Biochemist: An arginine on a loop of the target meets two acidic side chains and the tail of our starting binder. What are the two proteins?

The target, a DUF433 domain-containing protein from Truepera sp., possibly a single domain of it: MAIALEPIPLPLTADEHGVVRVTGTRVPIDFIVYDYRNGATAEDIVEHYPTLKLSDVHAVLSYYLEHRREVDAYVAEQEGLANAKRHEVERAYQRKDLRERLLARLQNPPPDSSR

The starting minibinder, of 94 residues: SEEEEEEAVTILESLLSVTKELRKLLKKIKEEEDDDDDDDEIDEIEFSLLPAMRDFKYLMHGLKKYEKLLELFPDIKVEIANIKKALKEYFSKR

Predicted starting complex, target first:
Amino acid sequence: MAIALEPIPLPLTADEHGVVRVTGTRVPIDFIVYDYRNGATAEDIVEHYPTLKLSDVHAVLSYYLEHRREVDAYVAEQEGLANAKRHEVERAYQRKDLRERLLARLQNPPPDSSR
Amino acid sequence: SEEEEEEAVTILESLLSVTKELRKLLKKIKEEEDDDDDDDEIDEIEFSLLPAMRDFKYLMHGLKKYEKLLELFPDIKVEIANIKKALKEYFSKR
């Protein structure tokens, strides 16, 4: 009695901009890696991204564990792009008085009143 | 401490900006879907959406140690909840 050992295809596709997603979905691999790093199980990740198959999540995590340096570098590059976007967005929407109002609220919280 | 208050304000300020950008981009995607539009237009909007979504995830993680302070900002809590709901809907189809 013998088990046929067939390769499991890696369910990752890169687009023309270099964004790597789970094949057949719009879910980027760095979102999966980020959730995993923060303690999510594969089942938690499927709940977050319901179009994912559990088997594909496990395949991605297995790949990550075998290629940590490479995947960590990819994730760090995506973090850099997000940081640059944040600065751009902050310039577009930020108000000078907003920061002062937020800080004032933290420093002088409303009194706890029974009324 | 003063350093913790400054960090919390920075996170909240950034969250308010990022949630406005996310709302704008997610609204655009729904409008293109409703018009039976070309997938290329949706792909362009999604390319702008990804960095903002990443930033939102990172800011929400950074906010965890200040979650009690969020009680002082119910308008920000509501906005965060609205964006979480919109992102869940977005990924439920993709």
């Amino acid at each position: 009695m013998a088990i046929a050992l067939e390769p499991i295809p890696l369910p990752l596709t890169a687009d023309e901009h270099g964004v790597v997603r789970v094949t057949g979905t719009r879910v980027p691999i760095d979102f999966i890696v980020y959730d995993y790093r923060n303690g999510a199980t594969a089942e938690d990740i499927v709940e977050h991204y319901p179009t994912l198959k559990l088997s594909d999540v496990h395949a991605v995590l297995s790949y990550y564990l075998e290629h940590r340096r490479e995947v960590d570098a990819y994730v760090a590059e995506q973090e850099g792009l997000a940081n640059a976007k944040r600065h751009e967005v902050e310039r577009a929407y930020q108000r000078k008085d907003l920061r002062e109002r937020l800080l004032a609220r933290l420093q002088n919280p409303p009194p706890d009143s029974s009324r | 401490s003063e350093e913790e208050e400054e960090e919390a304000v920075t996170i909240l300020e950034s969250l308010l900006s990022v949630t406005k950008e996310l709302r704008k981009l997610l609204k655009k995607i729904k409008e293109e879907e409703d018009d039976d539009d070309d997938d290329d237009e949706i792909d362009e909007i999604e390319f702008s959406l990804l960095p903002a979504m990443r930033d939102f995830k990172y800011l929400m993680h950074g906010l965890k140690k200040y979650e009690k302070l969020l009680e002082l900002f119910p308008d920000i809590k509501v906005e965060i909840a609205n964006i979480k709901k919109a992102l869940k809907e977005y990924f439920s189809k993709r």

Structural biologist: Both are largely helical. Every structure and binding outcome here comes from computation, not experiment. That arginine is the target's Arg26. Binder helices 1 and 3 lie along the target's stretch from Lys85 to Pro109, while helices 2 and 4 cover a patch around its Phe31. Replaced residues always belong to the binder, and the partners they touch belong to the target.

Biochemist: Take V9L/P51K/R94L. Val9 nestles among Arg99, Leu102, Leu103 and Leu106, Pro51 rests on Lys85, and Arg94 makes backbone hydrogen bonds with Arg26 and Thr51. What happens?

Structural biologist: A large predicted loss against the start. The binder shifts, Leu9 keeps only Arg99, Lys51 has no stable partner, and Leu94 just grazes the loop. Leucine may fit the valine's niche poorly, and lysine may be repelled by the target's Lys85, but the effects cannot be separated.

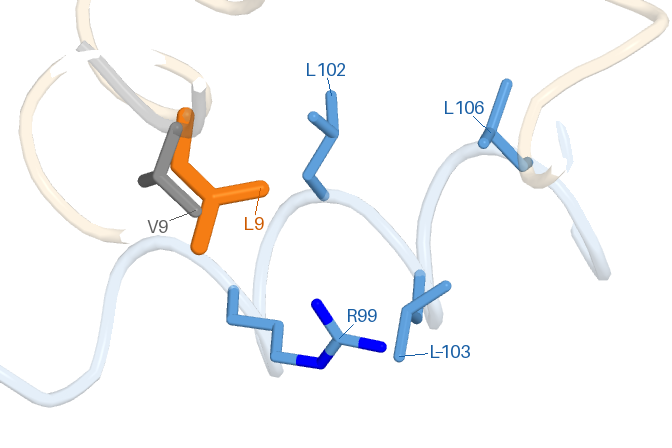
V9L beside target Arg99, Leu102, Leu103 and Leu106, with the old side chain gray, the new one orange and target residues blue. Each close-up shows one of several predicted models, with close polar atoms joined by dashes; some don't hold up in repeat predictions, and the text doesn't count them.

Biochemist: What about E13D/R94I? Glu13 forms a salt bridge with Arg99, and Arg94 holds the Arg26 loop.

Structural biologist: This candidate is a predicted loss. Ile94 keeps the backbone bond to Arg26 and touches Val27, but Asp13 lies against Arg95, without the bridge. Aspartate, one carbon shorter, probably cannot carry the charge far enough.

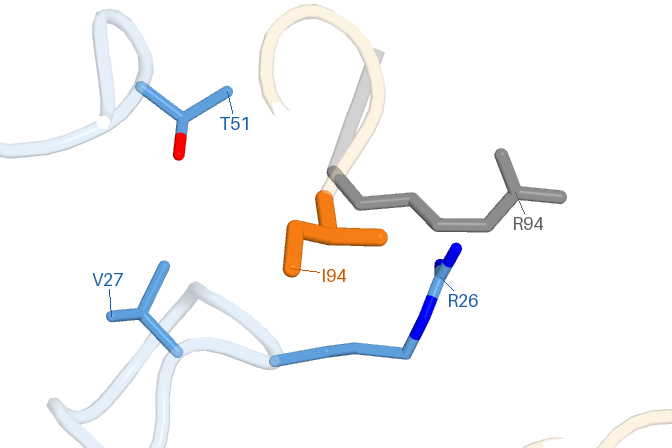
R94I with target Arg26, Val27 and Thr51.

Biochemist: And E13Q/E21D/F73L? Besides Glu13's bridge, Glu21 pairs with Lys85, touches Val89 and hydrogen-bonds to Tyr93, while Phe73 covers Leu102, Arg105 and Leu106.

Structural biologist: The predicted loss is large. Gln13 bonds to the backbone of Arg95 and touches Leu98, Asp21 has no lasting contact, and Leu73 sits on Arg101 and Leu102. Removing charge, reach and aromatic surface together plausibly loosens this whole side.

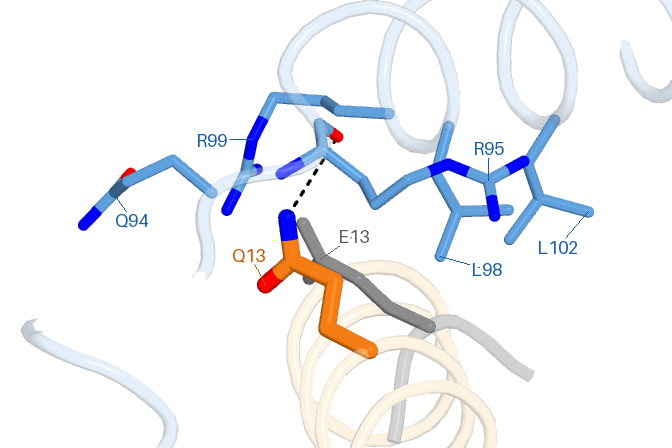
E13Q with target Arg95, Leu98 and Arg99.

Biochemist: E13P/H61F/F91T changes Glu13 again, plus His61, which touches Tyr34 and bonds to Asn38, and Phe91, which lies on Val27, Phe31 and Tyr49.

Structural biologist: That gives a large predicted loss, and the binder cannot be placed reliably enough to describe contacts. On general grounds, proline could disrupt helix 1, and threonine would cover little of the hydrophobic patch.

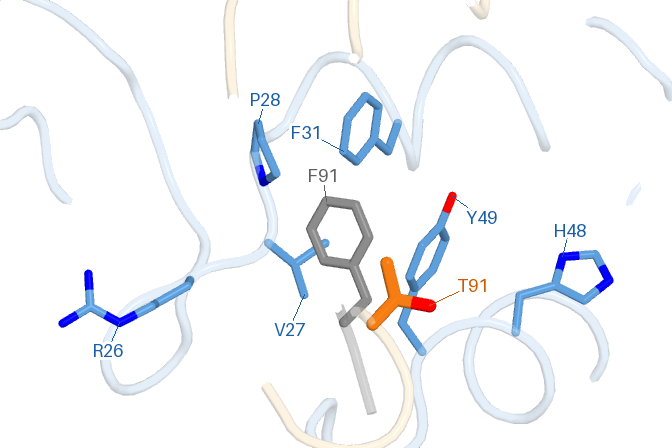
F91T with target Val27, Phe31 and Tyr49.

Biochemist: How does K20R/E21D/R94F fare? Lys20 and Glu21 both lean on Tyr93, and Arg94 is on the Arg26 loop.

Structural biologist: It comes out as a predicted loss. Arg20 only brushes Tyr93, Asp21 brushes Val89, and Phe94 skims Gly24 and Arg26. Aspartate again seems too short, although all three positions lose contact.

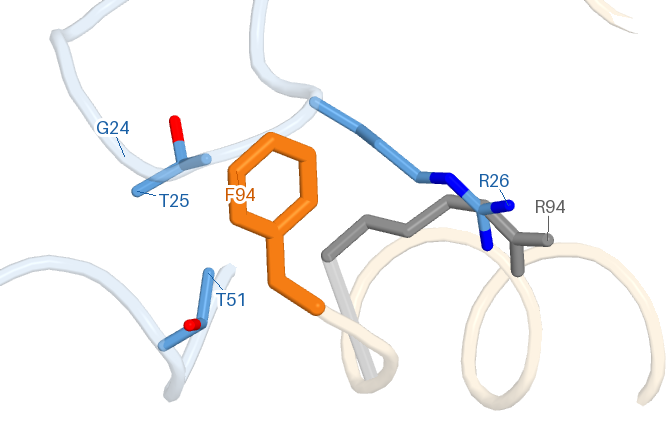
R94F with target Gly24, Arg26 and Thr51.

Biochemist: In E6N/L69Q, the old Glu6 bridges to Arg99 and Leu69 touches Leu106. What follows?

Structural biologist: A predicted gain, so this becomes the running best. Asn6 makes a backbone hydrogen bond with Arg99, and Gln69 still touches Leu106. The pose shifts, letting binder Glu5 bond to target Gln107 and binder Glu21 pair with target Arg86. The benefit may come from that resettling, and neither replacement can claim it alone.

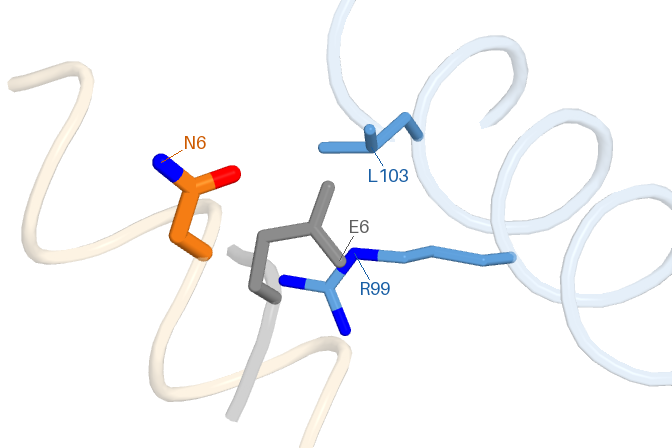
E6N with target Arg99 and Leu103.

Biochemist: On that background, what does E21M/R54K do? Glu21 now pairs with Arg86, and Arg54 rests on Tyr34 and bridges to Glu79.

Structural biologist: It brings a predicted loss. Lys54 keeps both those partners, while Met21 touches Arg86 but cannot pair with its charge. The missing salt bridge is the likeliest cause, though lysine may also be an imperfect substitute for arginine.

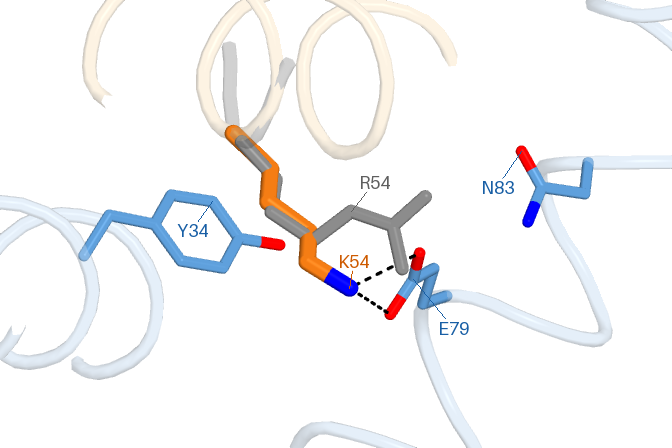
R54K with target Tyr34, Glu79 and Asn83.

Biochemist: Consider L49A/K93L. Leu49 lies against Phe31, and Lys93 hardly reaches Thr51.

Structural biologist: The prediction is essentially unchanged, so the running best stays. Ala49 loses contact, Leu93 settles on Arg26, and the binder moves. Contacts lost and gained may simply balance.

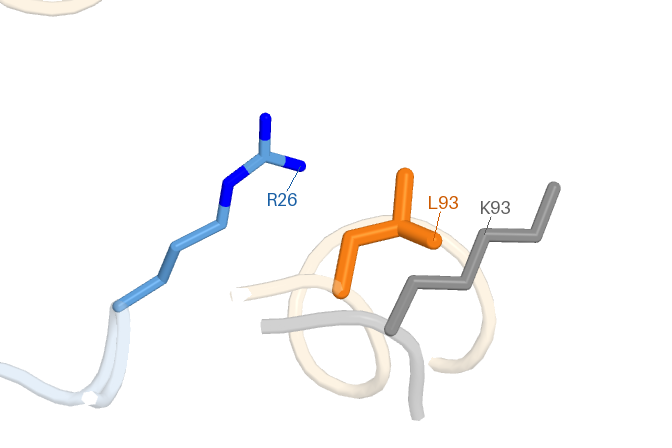
K93L with target Arg26.

Biochemist: What of Q69Y/P74T/K88E? Gln69 touches Leu106, Pro74 grazes Arg105, and Lys88 rests on Pro50.

Structural biologist: Here there is a large predicted loss. Tyr69 reaches both Leu102 and Leu106, but Thr74 and Glu88 hold nothing steadily. In the shifted pose, binder Glu5 loses Gln107 and binder Val9 loses Leu103. The bulky tyrosine may displace helix 1, or the other replacements may unsettle helix 4.

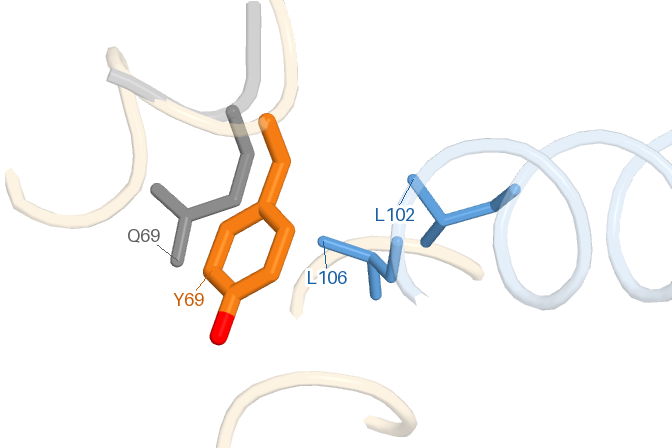
Q69Y with target Leu102 and Leu106, the old binder overlaid on the new pose.

Biochemist: And R54E/L72M? Arg54 has Tyr34 and Glu79, while Leu72 touches Leu106 and Pro109 and makes a backbone bond with Arg105.

Structural biologist: Another large predicted loss. The binder shifts, with Glu54 pairing with Arg26 instead, and Met72 keeps its packing without the backbone bond. I suspect the charge reversal, which puts an acid where the target offers Glu79.

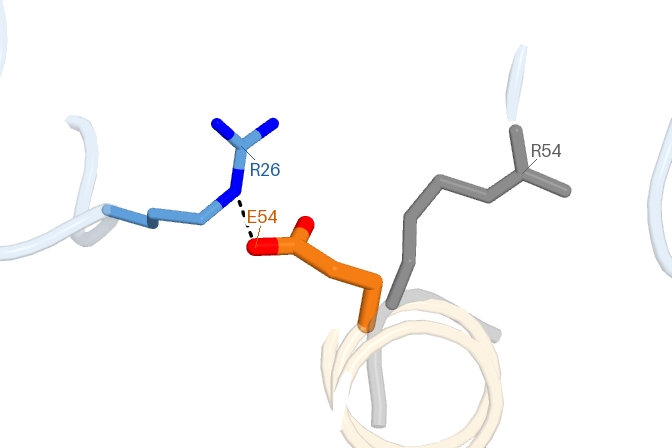
R54E with target Arg26, the old binder overlaid on the new pose.

Biochemist: F47T/F91W changes two aromatics. Phe47 sits on Gln78, Leu81 and Ala82, and Phe91 on Phe31 and Tyr49.

Structural biologist: This candidate is predicted to be about level and is not kept. The pose changes and Thr47 has no steady partner, while Trp91 adds Arg26, Val27 and Pro28. The larger ring may offset the one removed.

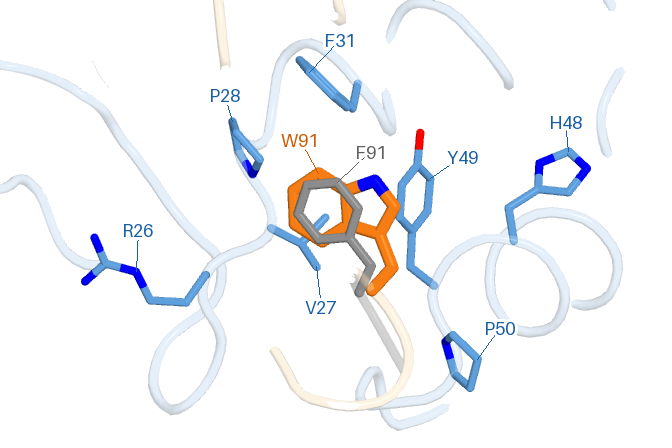
F91W with target Arg26, Val27, Pro28, Phe31 and Tyr49.

Biochemist: How about A52V/D55S/R94Q? Ala52 grazes Arg86, Asp55 bridges to it, and Arg94 bonds to the backbone of Arg26, with their positive charges close together.

Structural biologist: The result is a predicted gain, and all three are carried forward. Val52 rests on Lys85, Ser55 bonds to the backbone of Ala82 while touching Arg86, and Gln94 lies on Gly24. The binder shifts, bringing its Ser14 to Glu90 and its Ser17 to Val89 and Tyr93. Closer packing and relief of charge repulsion could both contribute.

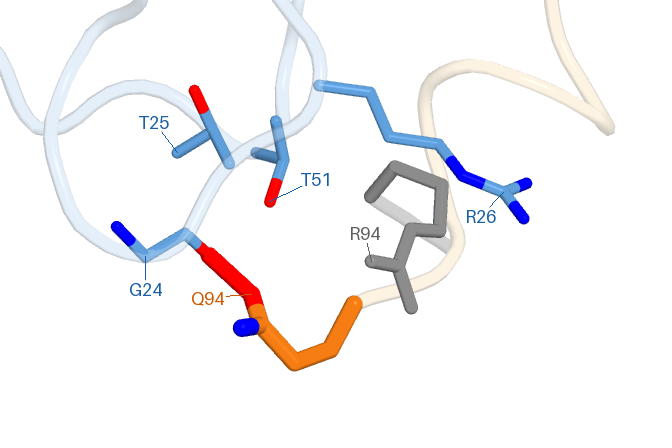
R94Q with target Gly24, Arg26 and Thr51.

Biochemist: From that running best, take E5A/L50R/Y90I. Glu5 touches Leu106 and bonds to Gln107, Leu50 sits on Val19, and Tyr90 lies on Arg26 with a backbone bond.

Structural biologist: A large loss is predicted. Ala5 and Ile90 scarcely reach the target. Arg50 still touches Val19 but brings its charge near Arg21. That repulsion and the two weakened contacts probably add up.

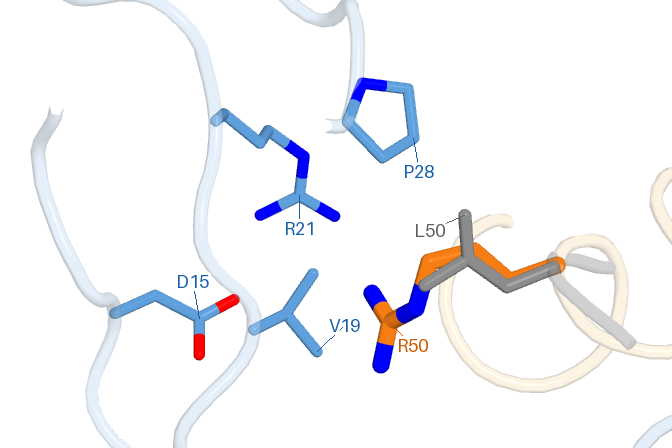
L50R with target Val19 and Arg21.

Biochemist: What does D43S/L72Q/Y90F do? Asp43 is near the like-charged Glu16, Leu72 contacts Arg105, Leu106, Pro109 and Ser113, and Tyr90 holds Arg26.

Structural biologist: It makes little predicted difference, and the running best stands. Ser43 just brushes Glu16, Gln72 retains Arg105 and Leu106, and Phe90 keeps the tyrosine's contacts. The hydroxyl therefore looks dispensable.

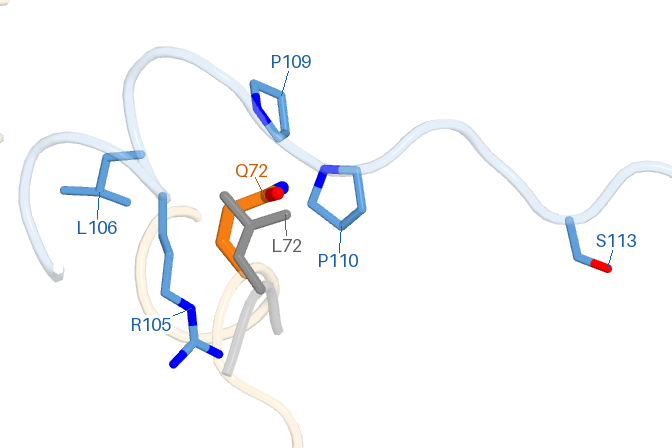
L72Q with target Arg105, Leu106, Pro109 and Ser113.

Biochemist: And S17A/S55V? Ser17 lies against Val89, Glu90 and Tyr93, and Ser55 bonds to Ala82 and touches Arg86.

Structural biologist: Neither gain nor loss is predicted, so they are set aside. Ala17 keeps Val89 and Tyr93, and Val55 fits against Ala82 and Arg86. Neither hydroxyl seems essential when a compact side chain fills the space.

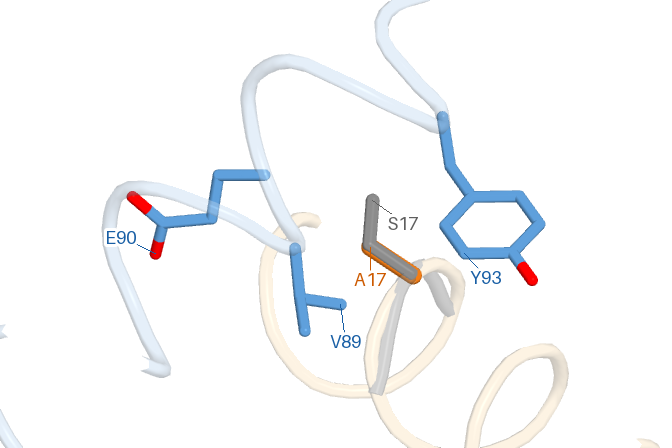
S17A with target Val89, Glu90 and Tyr93.

Biochemist: E5F/S55I/K57N revisits Glu5, on Leu106 and Gln107, and Ser55, on Ala82 and Arg86. Lys57 lies across Phe31 and Tyr34, bridges to Asp35 and bonds to Tyr49.

Structural biologist: That is a predicted loss. Phe5 touches the same partners without the hydrogen bond, and Ile55 contacts Ala82, Lys85 and Arg86. Asn57 has only a backbone bond with Tyr34. Losing lysine's long chain and charged tip is the most plausible cause, though it is not isolated.

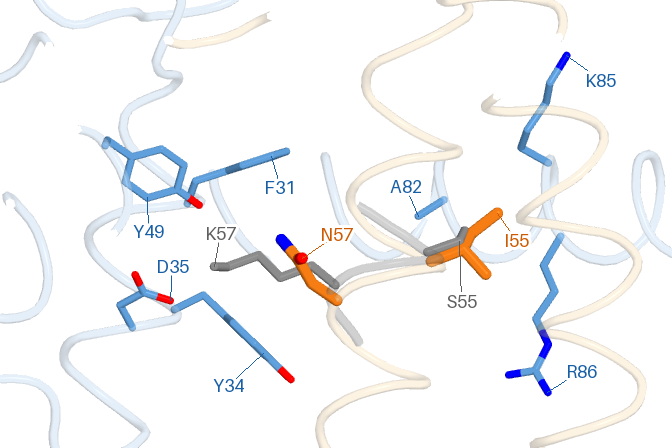
K57N and S55I with target Phe31, Tyr34, Asp35, Tyr49, Ala82 and Arg86.

Biochemist: What about A8L/L72F? Ala8 hardly meets Leu106, and Leu72 has Arg105, Leu106, Pro109 and Ser113.

Structural biologist: The prediction stays about the same, and neither is adopted. Leu8 now rests on Leu106, while Phe72 keeps Leu106 and Pro109 but loses the backbone bond. Extra hydrophobic bulk here apparently adds little.

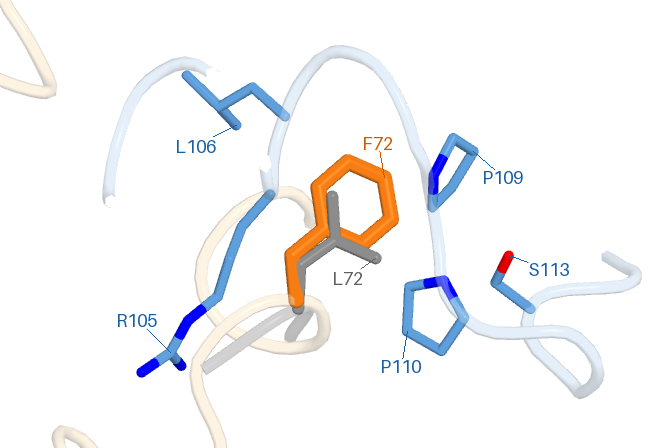
L72F with target Arg105, Leu106 and Pro109.

Biochemist: And R23K/E46Q? Arg23 has no regular partner, and Glu46 bridges to Arg26.

Structural biologist: No appreciable change is predicted. Lys23 remains off the interface, and Gln46 only skims Arg26. That bridge may be redundant, since the binder's Glu33 also pairs with this arginine in the running best.

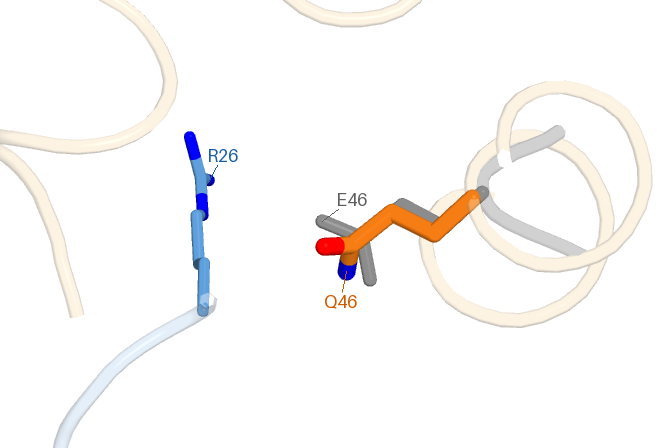
E46Q with target Arg26.

Biochemist: Which design is best overall?

Structural biologist: The one carrying E6N/A52V/D55S/L69Q/R94Q, a large predicted gain over the start, with a confidently modelled interface.

Its sequence: SEEEENEAVTILESLLSVTKELRKLLKKIKEEEDDDDDDDEIDEIEFSLLPVMRSFKYLMHGLKKYEKQLELFPDIKVEIANIKKALKEYFSKQ

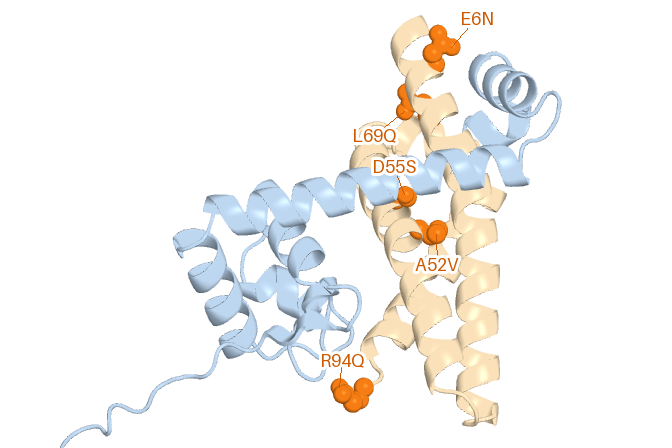
The final complex, with the target pale blue, the binder pale orange and side chains that differ from the start as orange spheres.

Biochemist: So what does this target want from a binder?

Structural biologist: Every candidate combines replacements, so lessons about single positions are inferences. On binder helix 1, the predictions favor a compact Val9 against the target's leucines, and full-length glutamates at 13 and 21 to reach its Arg99 and Tyr93. On helix 2, they favor hydrophobic Leu50 on target Val19, and long, positive Arg54 and Lys57, which cross the target's Phe31 to pair with its Asp30 and Asp35. On helix 4, they favor aromatic rings at 90 and 91, against the target's Arg26 loop and its Phe31 and Tyr49.

Neutral amides at binder positions 6, 69 and 94, valine at 52 and a small uncharged residue at 55 accompany the predicted gains, while 17, 43, 46 and 72 tolerate some change. The predictions argue against shortening those two glutamates, putting proline in helix 1, or placing an acid at 54, arginine at 50 or a hydrophobic residue at 94.